# Minibinder mutations against a Digenea tRNA methyltransferase

The target is tRNA (cytidine(32)/guanosine(34)-2'-O)-methyltransferase, variant 3, from Digenea, possibly a single domain of it.

Target sequence: MGKSSRDKRDIYYRLAKEEGWRARSAYKLLQIDDGYGIFSPENAPLERVVDLCAAPGSWSQVLSKRLWESKSPEDQKSVKIVAVDLQAMAPIPGVIQIQGDITSQDTAQQIIRHFDGKLAQLVVCDGAPDG

Starting binder: MSYEKTLKLSSEILGKKHLFPLNKYLSGVSITFIFRLLPDKVIGIFIVSAPKKLSKKVEKEVKKLAKELKKYKNVKVYIKKRGNEIYIMFIIKL

In silico complex, binder last:
Amino acid sequence: MGKSSRDKRDIYYRLAKEEGWRARSAYKLLQIDDGYGIFSPENAPLERVVDLCAAPGSWSQVLSKRLWESKSPEDQKSVKIVAVDLQAMAPIPGVIQIQGDITSQDTAQQIIRHFDGKLAQLVVCDGAPDG
Amino acid sequence: MSYEKTLKLSSEILGKKHLFPLNKYLSGVSITFIFRLLPDKVIGIFIVSAPKKLSKKVEKEVKKLAKELKKYKNVKVYIKKRGNEIYIMFIIKL
């Protein structure tokens, strides 16, 4: 029982909830991948990923679904998705969560440690306001 | 160019000089970025969102960033404006 423009907003909000996304911004990352092939496995396996300023976690959910959940338990062992935020967020399957300051050397070292000294293959950050 | 050096270049180009000062010092500016490292290239995307009153300042800094990136022969730069957001996309060939 809503007005027409409120109804349209409610539909997209409801679609995010129905598909289990924590925020509508999940669709932003999916649309970027559709346009630019960020997750394309044909070029190289994507196994080391960092999601900066990740809370509440909608982009980490996309990464988990696209890169981790689709794999066998054995292949899942090689996929490292590291999410970093000053705020805690609810756990996400296949995602290593660090509560830390992304500008800190301690936080950077924790990320590198999870990658066994290798470089991240994908780094994403969705909209960090000044802080 | 090694991919470590490419990531350092992307960080210098991305941030310190042109975009993150906007985010740090101007209220309402937000920056989204994606860096994808492939065996033969790096794909970088910045999306800068800003209030209407800051649009010219943001556009000026985006153009400066694009000009700096275009100095590199192995870099292609693309800019697209979508409403209150400006996309800067670059491809660095390794």

All structures and binding effects reported here are predicted rather than measured.

## Trial 1: F33->P and L37->R

Binder strand residues F33 and L37 form backbone hydrogen bonds with target C125 and Q121, and F33 also lies against target L52. With both mutations in the binder, predicted affinity falls sharply. R37 adds target L119, but P33 loses L52, and binder I31 and T32 each lose a hydrogen bond. Proline probably distorts the strand.

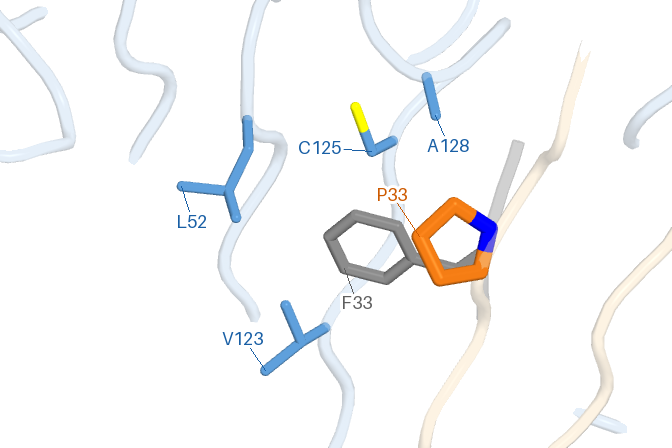
F33->P near target L52 and C125, with the old side chain gray, the new one orange and target residues blue. Throughout, dashed lines are the polar contacts of just the one model drawn; the discussion ignores those that don't recur across predictions.

## Trial 2: F35->M and L37->Q

Binder F35 and L37 pair through their backbones with target V123 and Q121. These mutations produce essentially unaltered predicted binding. Both bonds persist, probably because they depend little on the side chain.

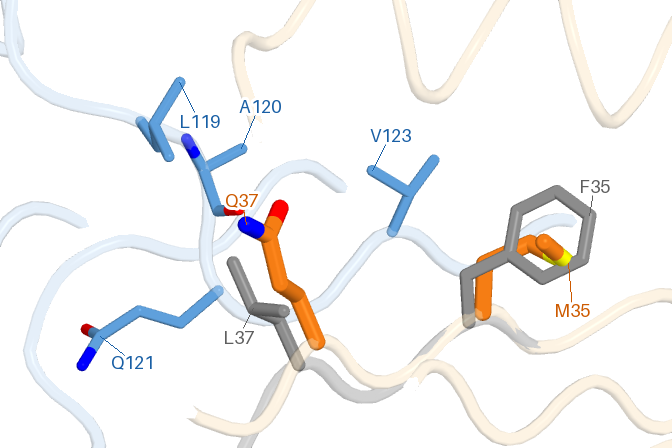
F35->M and L37->Q beside target Q121 and V123.

## Trial 3: L26->I and F35->P

Binder loop residue L26 grazes target D130, while F35 bonds to target V123. The binder bearing both mutations is predicted to engage far less tightly than the best design so far. No reliable pose emerges. Proline lacks an amide hydrogen and plausibly disrupts strand pairing.

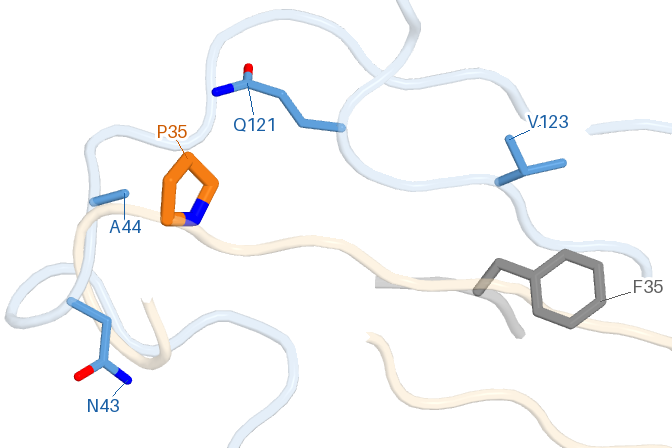
F35->P, overlaid on the earlier pose, near target Q121 and V123.

## Trial 4: F35->L and L37->H

The original binder residues pair with target V123 and Q121. The mutations make predicted binding no different. The contacts survive, again suggesting that the backbone matters most here.

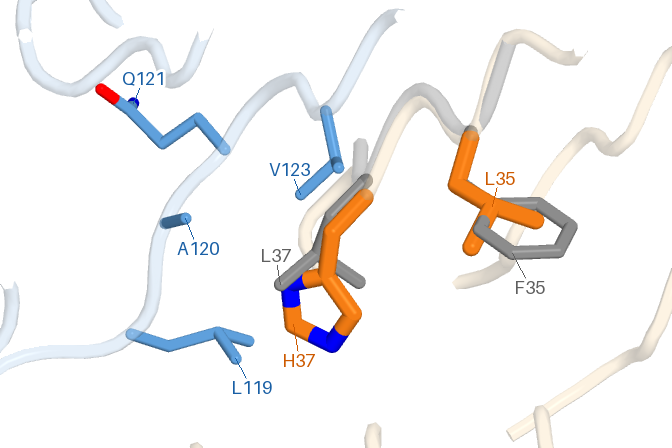
F35->L and L37->H beside target Q121 and V123.

## Trial 5: V29->Y and I45->M

Binder V29 has no stable target contact, and I45, on the second strand, rests on target Y36. Judged against the best design so far, the modelled hold is neither firmer nor looser. Y29 finds no partner, and M45 reaches target I32 without evident benefit.

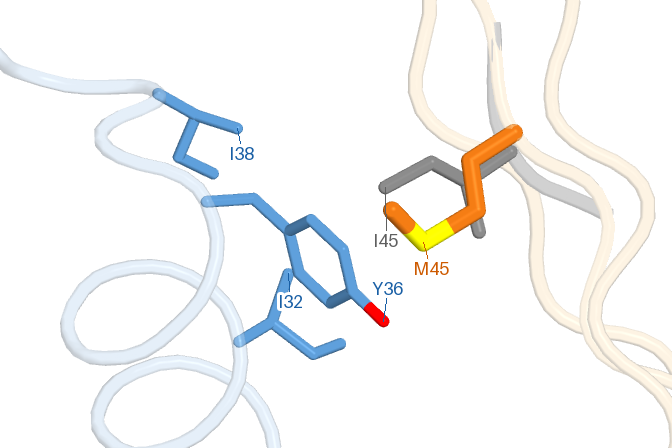
I45->M near target I32 and Y36.

## Trial 6: E4->F and R36->F

Binder E4 brushes target L119. Binder R36 hydrogen-bonds to the target I38 backbone and contacts L46 and L122. Under these mutations, predicted binding is worse. F4 makes no lasting contact. F36 touches target I38 and L122 but cannot donate the hydrogen bond, a likely cost.

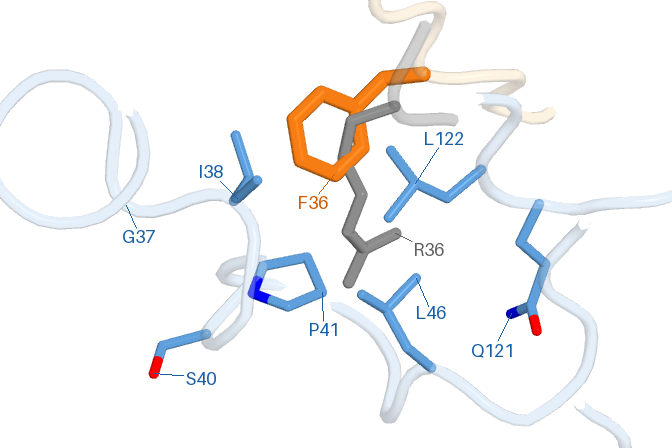
R36->F among target I38, L46 and L122.

## Trial 7: I31->Y and I45->L

Binder I31 forms backbone bonds with target G127 and A128, and I45 touches target Y36. With these mutations, predicted affinity holds. The pose shifts and Y31 loses the A128 bond, while L45 adds target I32, perhaps compensating.

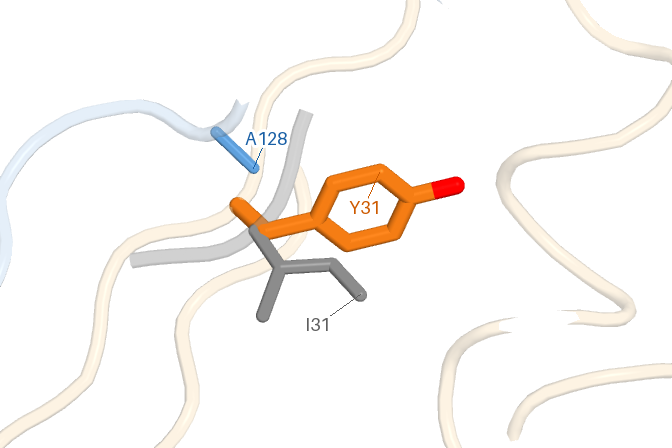
I31->Y beside target A128.

## Trial 8: E4->L and I34->L

Binder E4 skims target L119, and I34 nestles among target I32, I38, W59 and V124. The result is much the same predicted binding. L4 has no stable partner, and L34 trades I32 and W59 for target L122. This hydrophobic patch apparently accepts different aliphatic shapes.

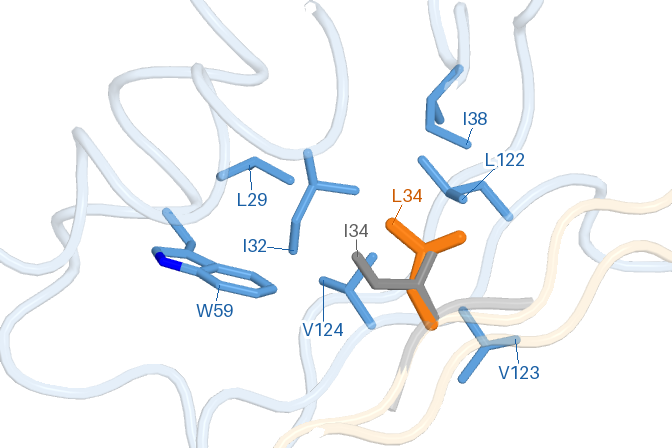
I34->L among target I32, I38, W59, L122 and V124.

## Trial 9: N23->F and I34->V

Binder N23 hydrogen-bonds to the target A128 backbone, and I34 occupies the hydrophobic patch. This variant is expected to bind about as tightly as the best design so far. V34 retains isoleucine's partners, and F23 lies against target A128 and P129, possibly offsetting the lost bond.

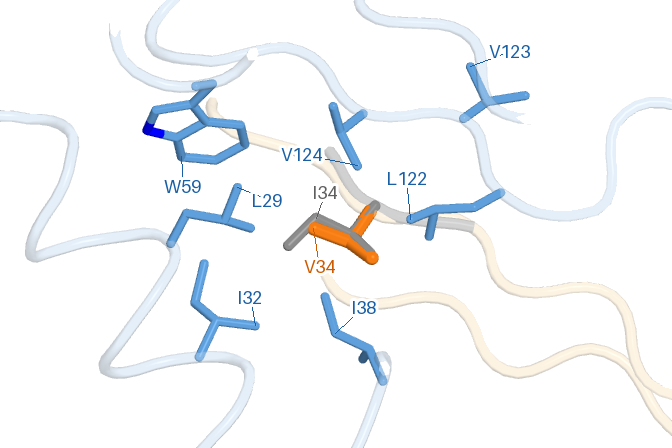
I34->V among target I32, I38, W59 and V124.

## Trial 10: F33->Y and I45->Q

Binder F33 contacts target L52 and C125, and I45 contacts target Y36. The mutations make predicted binding much weaker. Q45 keeps Y36, but Y33 loses L52, and binder I31 and T32 lose bonds to target A128 and G127. Either new polar group may suit its nonpolar surroundings poorly.

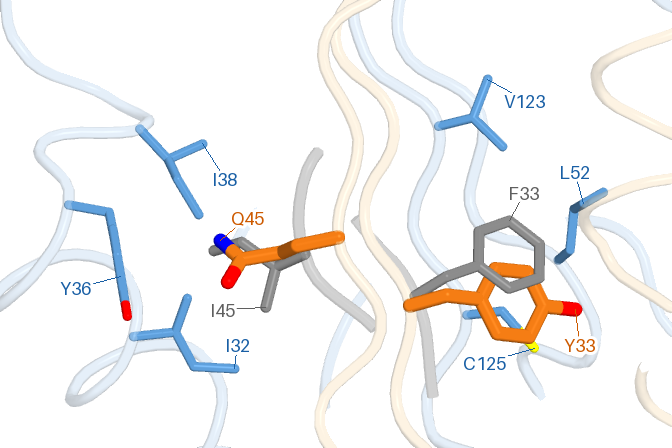
F33->Y and I45->Q near target Y36, L52 and C125.

## Trial 11: R36->F and E85->L

Binder R36 bonds to the target I38 backbone, and E85 lies just within reach of target K28. The variant's modelled hold is far looser. F36 again forfeits the hydrogen bond, and binder I34 loses target I38. Removing a negative charge near K28 may add to the penalty.

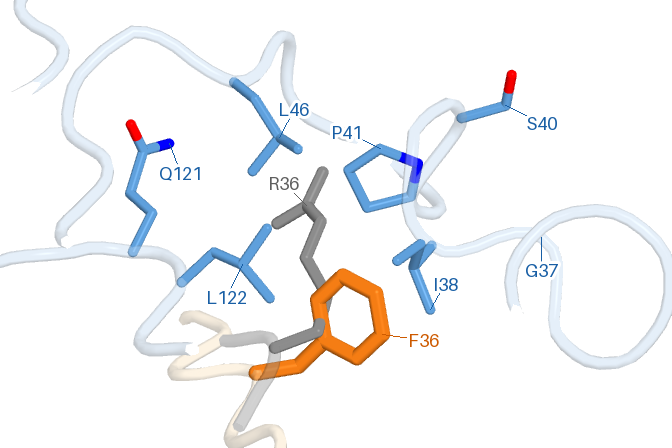
R36->F near target I38, S40 and L122.

## Trial 12: E12->K and L37->R

Binder helix residue E12 has no consistent contact, and L37 sits against target Q121. Under these mutations, predicted binding is better, and the variant replaces the starting binder as the best design so far.

K12 lightly touches target Q105, A108 and L119, and R37 adds L119. Binder K5, T6 and L9 now meet target T103, I102 and L52, respectively, while binder Y3 leaves L119 and F33 leaves L52. Closer seating of the helix may explain the gain, though neither mutation is tested alone. R37 is evidently tolerable, which points to proline in trial 1.

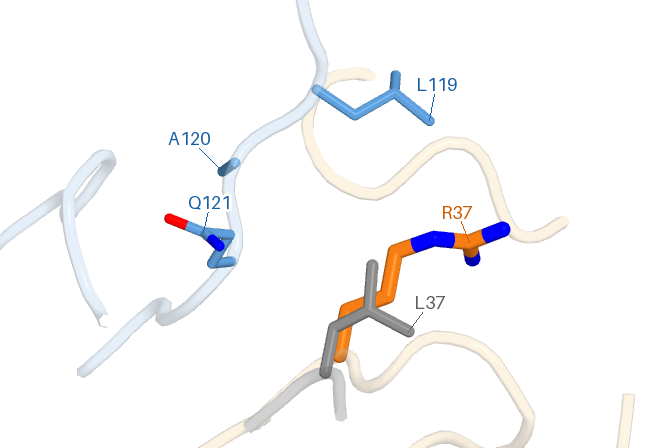
L37->R beside target L119, A120 and Q121.

## Trial 13: K5->N and F35->Y

Binder K5 touches target T103, and F35 pairs with target V123. With both replaced, predicted affinity holds, and neither mutation is kept. N5 adds target I102 to no clear effect, and Y35 preserves the backbone bond.

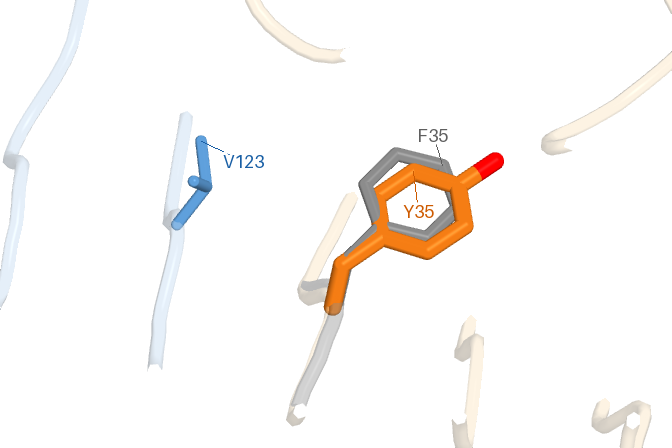
F35->Y beside target V123.

## Trial 14: K12->N and R37->L

Binder K12 grazes target Q105, A108 and L119, and R37 contacts L119 and Q121. These mutations produce weaker predicted binding. L37 keeps arginine's partners, but N12 has none. The pose shifts and binder K5, T6 and L9 lose the contacts gained in trial 12, supporting a role for helix seating.

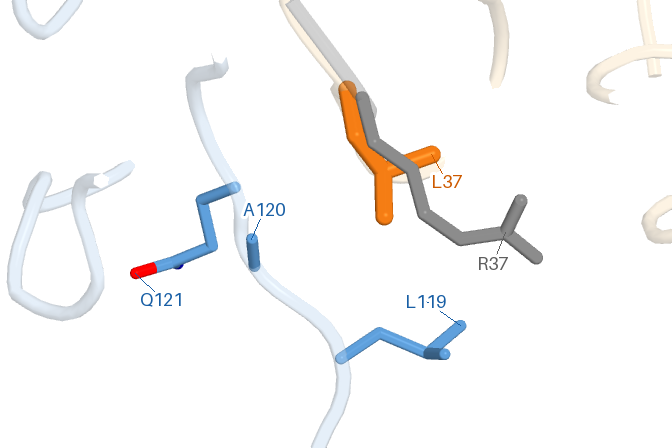
R37->L beside target L119 and Q121.

## Trial 15: L14->I and R36->K

Binder L14 contacts target A120 and V123. Binder R36 now bonds to the backbones of target I38 and A44. The variant is predicted to engage more tightly and becomes the best design so far.

I14 exchanges V123 for target Q121. K36 bonds to the backbones of target I38 and S40 and adds I38 to its packing against L46 and L122. Lysine may fit this loop better, with its amine reaching carbonyls and its stem covering nonpolar groups, but I14 could also contribute.

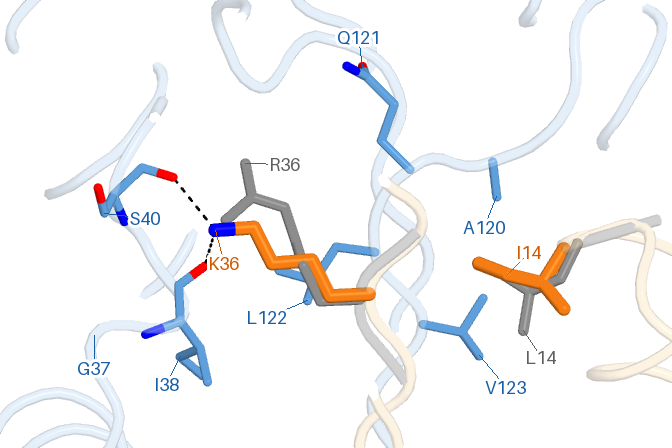
L14->I and R36->K near target I38, S40, A120 and Q121.

## Trial 16: I13->L and I43->M

Binder I13 is wedged among target V50, A108, I111, I112, A120 and V123, whereas I43 has no regular partner. The mutations leave predicted binding about the same and are not kept. L13 retains V50, I111 and its backbone bond to A120, and M43 skims target Y36 and I38. The contacts do not explain why reduced packing costs so little.

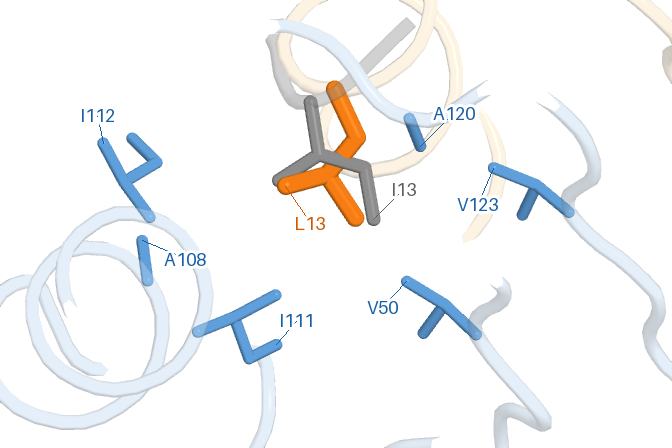
I13->L among target V50, I111 and A120.

## Trial 17: T32->N and K36->R

Binder T32 hydrogen-bonds to target K28, D126 and G127 and lies against W59, while K36 binds the target I38 and S40 backbones. Judged against the best design so far, the modelled hold is far looser. The pose shifts, N32 keeps only the D126 bond, and R36 trades S40 for A44. Since arginine serves in earlier designs, losing threonine's network is probably the larger cost.

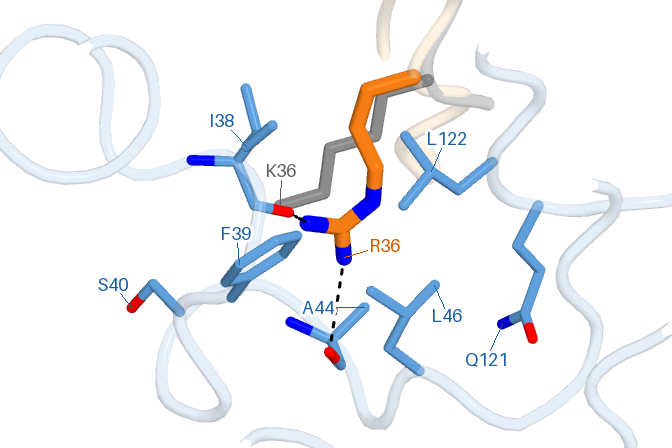
K36->R near target I38, S40 and A44.

## Final design and target preferences

The best design overall comes from trial 15 and carries E12->K, L14->I, R36->K and L37->R. It is predicted to bind far better than the starting binder, with a confidently modelled interface.

Final sequence: MSYEKTLKLSSKIIGKKHLFPLNKYLSGVSITFIFKRLPDKVIGIFIVSAPKKLSKKVEKEVKKLAKELKKYKNVKVYIKKRGNEIYIMFIIKL

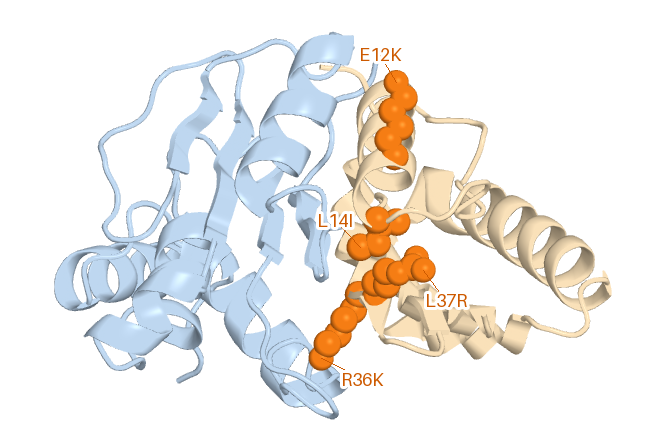
The final complex, with the target pale blue, the binder pale orange and mutated side chains as orange spheres.

The predictions favor a binder strand, residues 31 to 37, paired with the target backbone from Q121 to A128. Along it, they favor threonine at 32 for the polar groups around target K28 and D126, phenylalanine at 33, and an aliphatic residue at 34. Position 36 suits a long hydrogen-bond donor, with lysine in the best design. Positions 35 and 37 tolerate varied side chains.

The predictions also favor a closely seated binder helix, seen with K12 and R37 together, whose L9, I13 and I14 cover the target surface around L52, I111 and A120. Nonpolar binder residues at 45, 47 and 89 cover target I32 and Y36.

Judging from paired mutations, the changes to avoid are proline in the pairing strand, phenylalanine at 36, asparagine at 32, Y33 combined with Q45, and N12 combined with L37.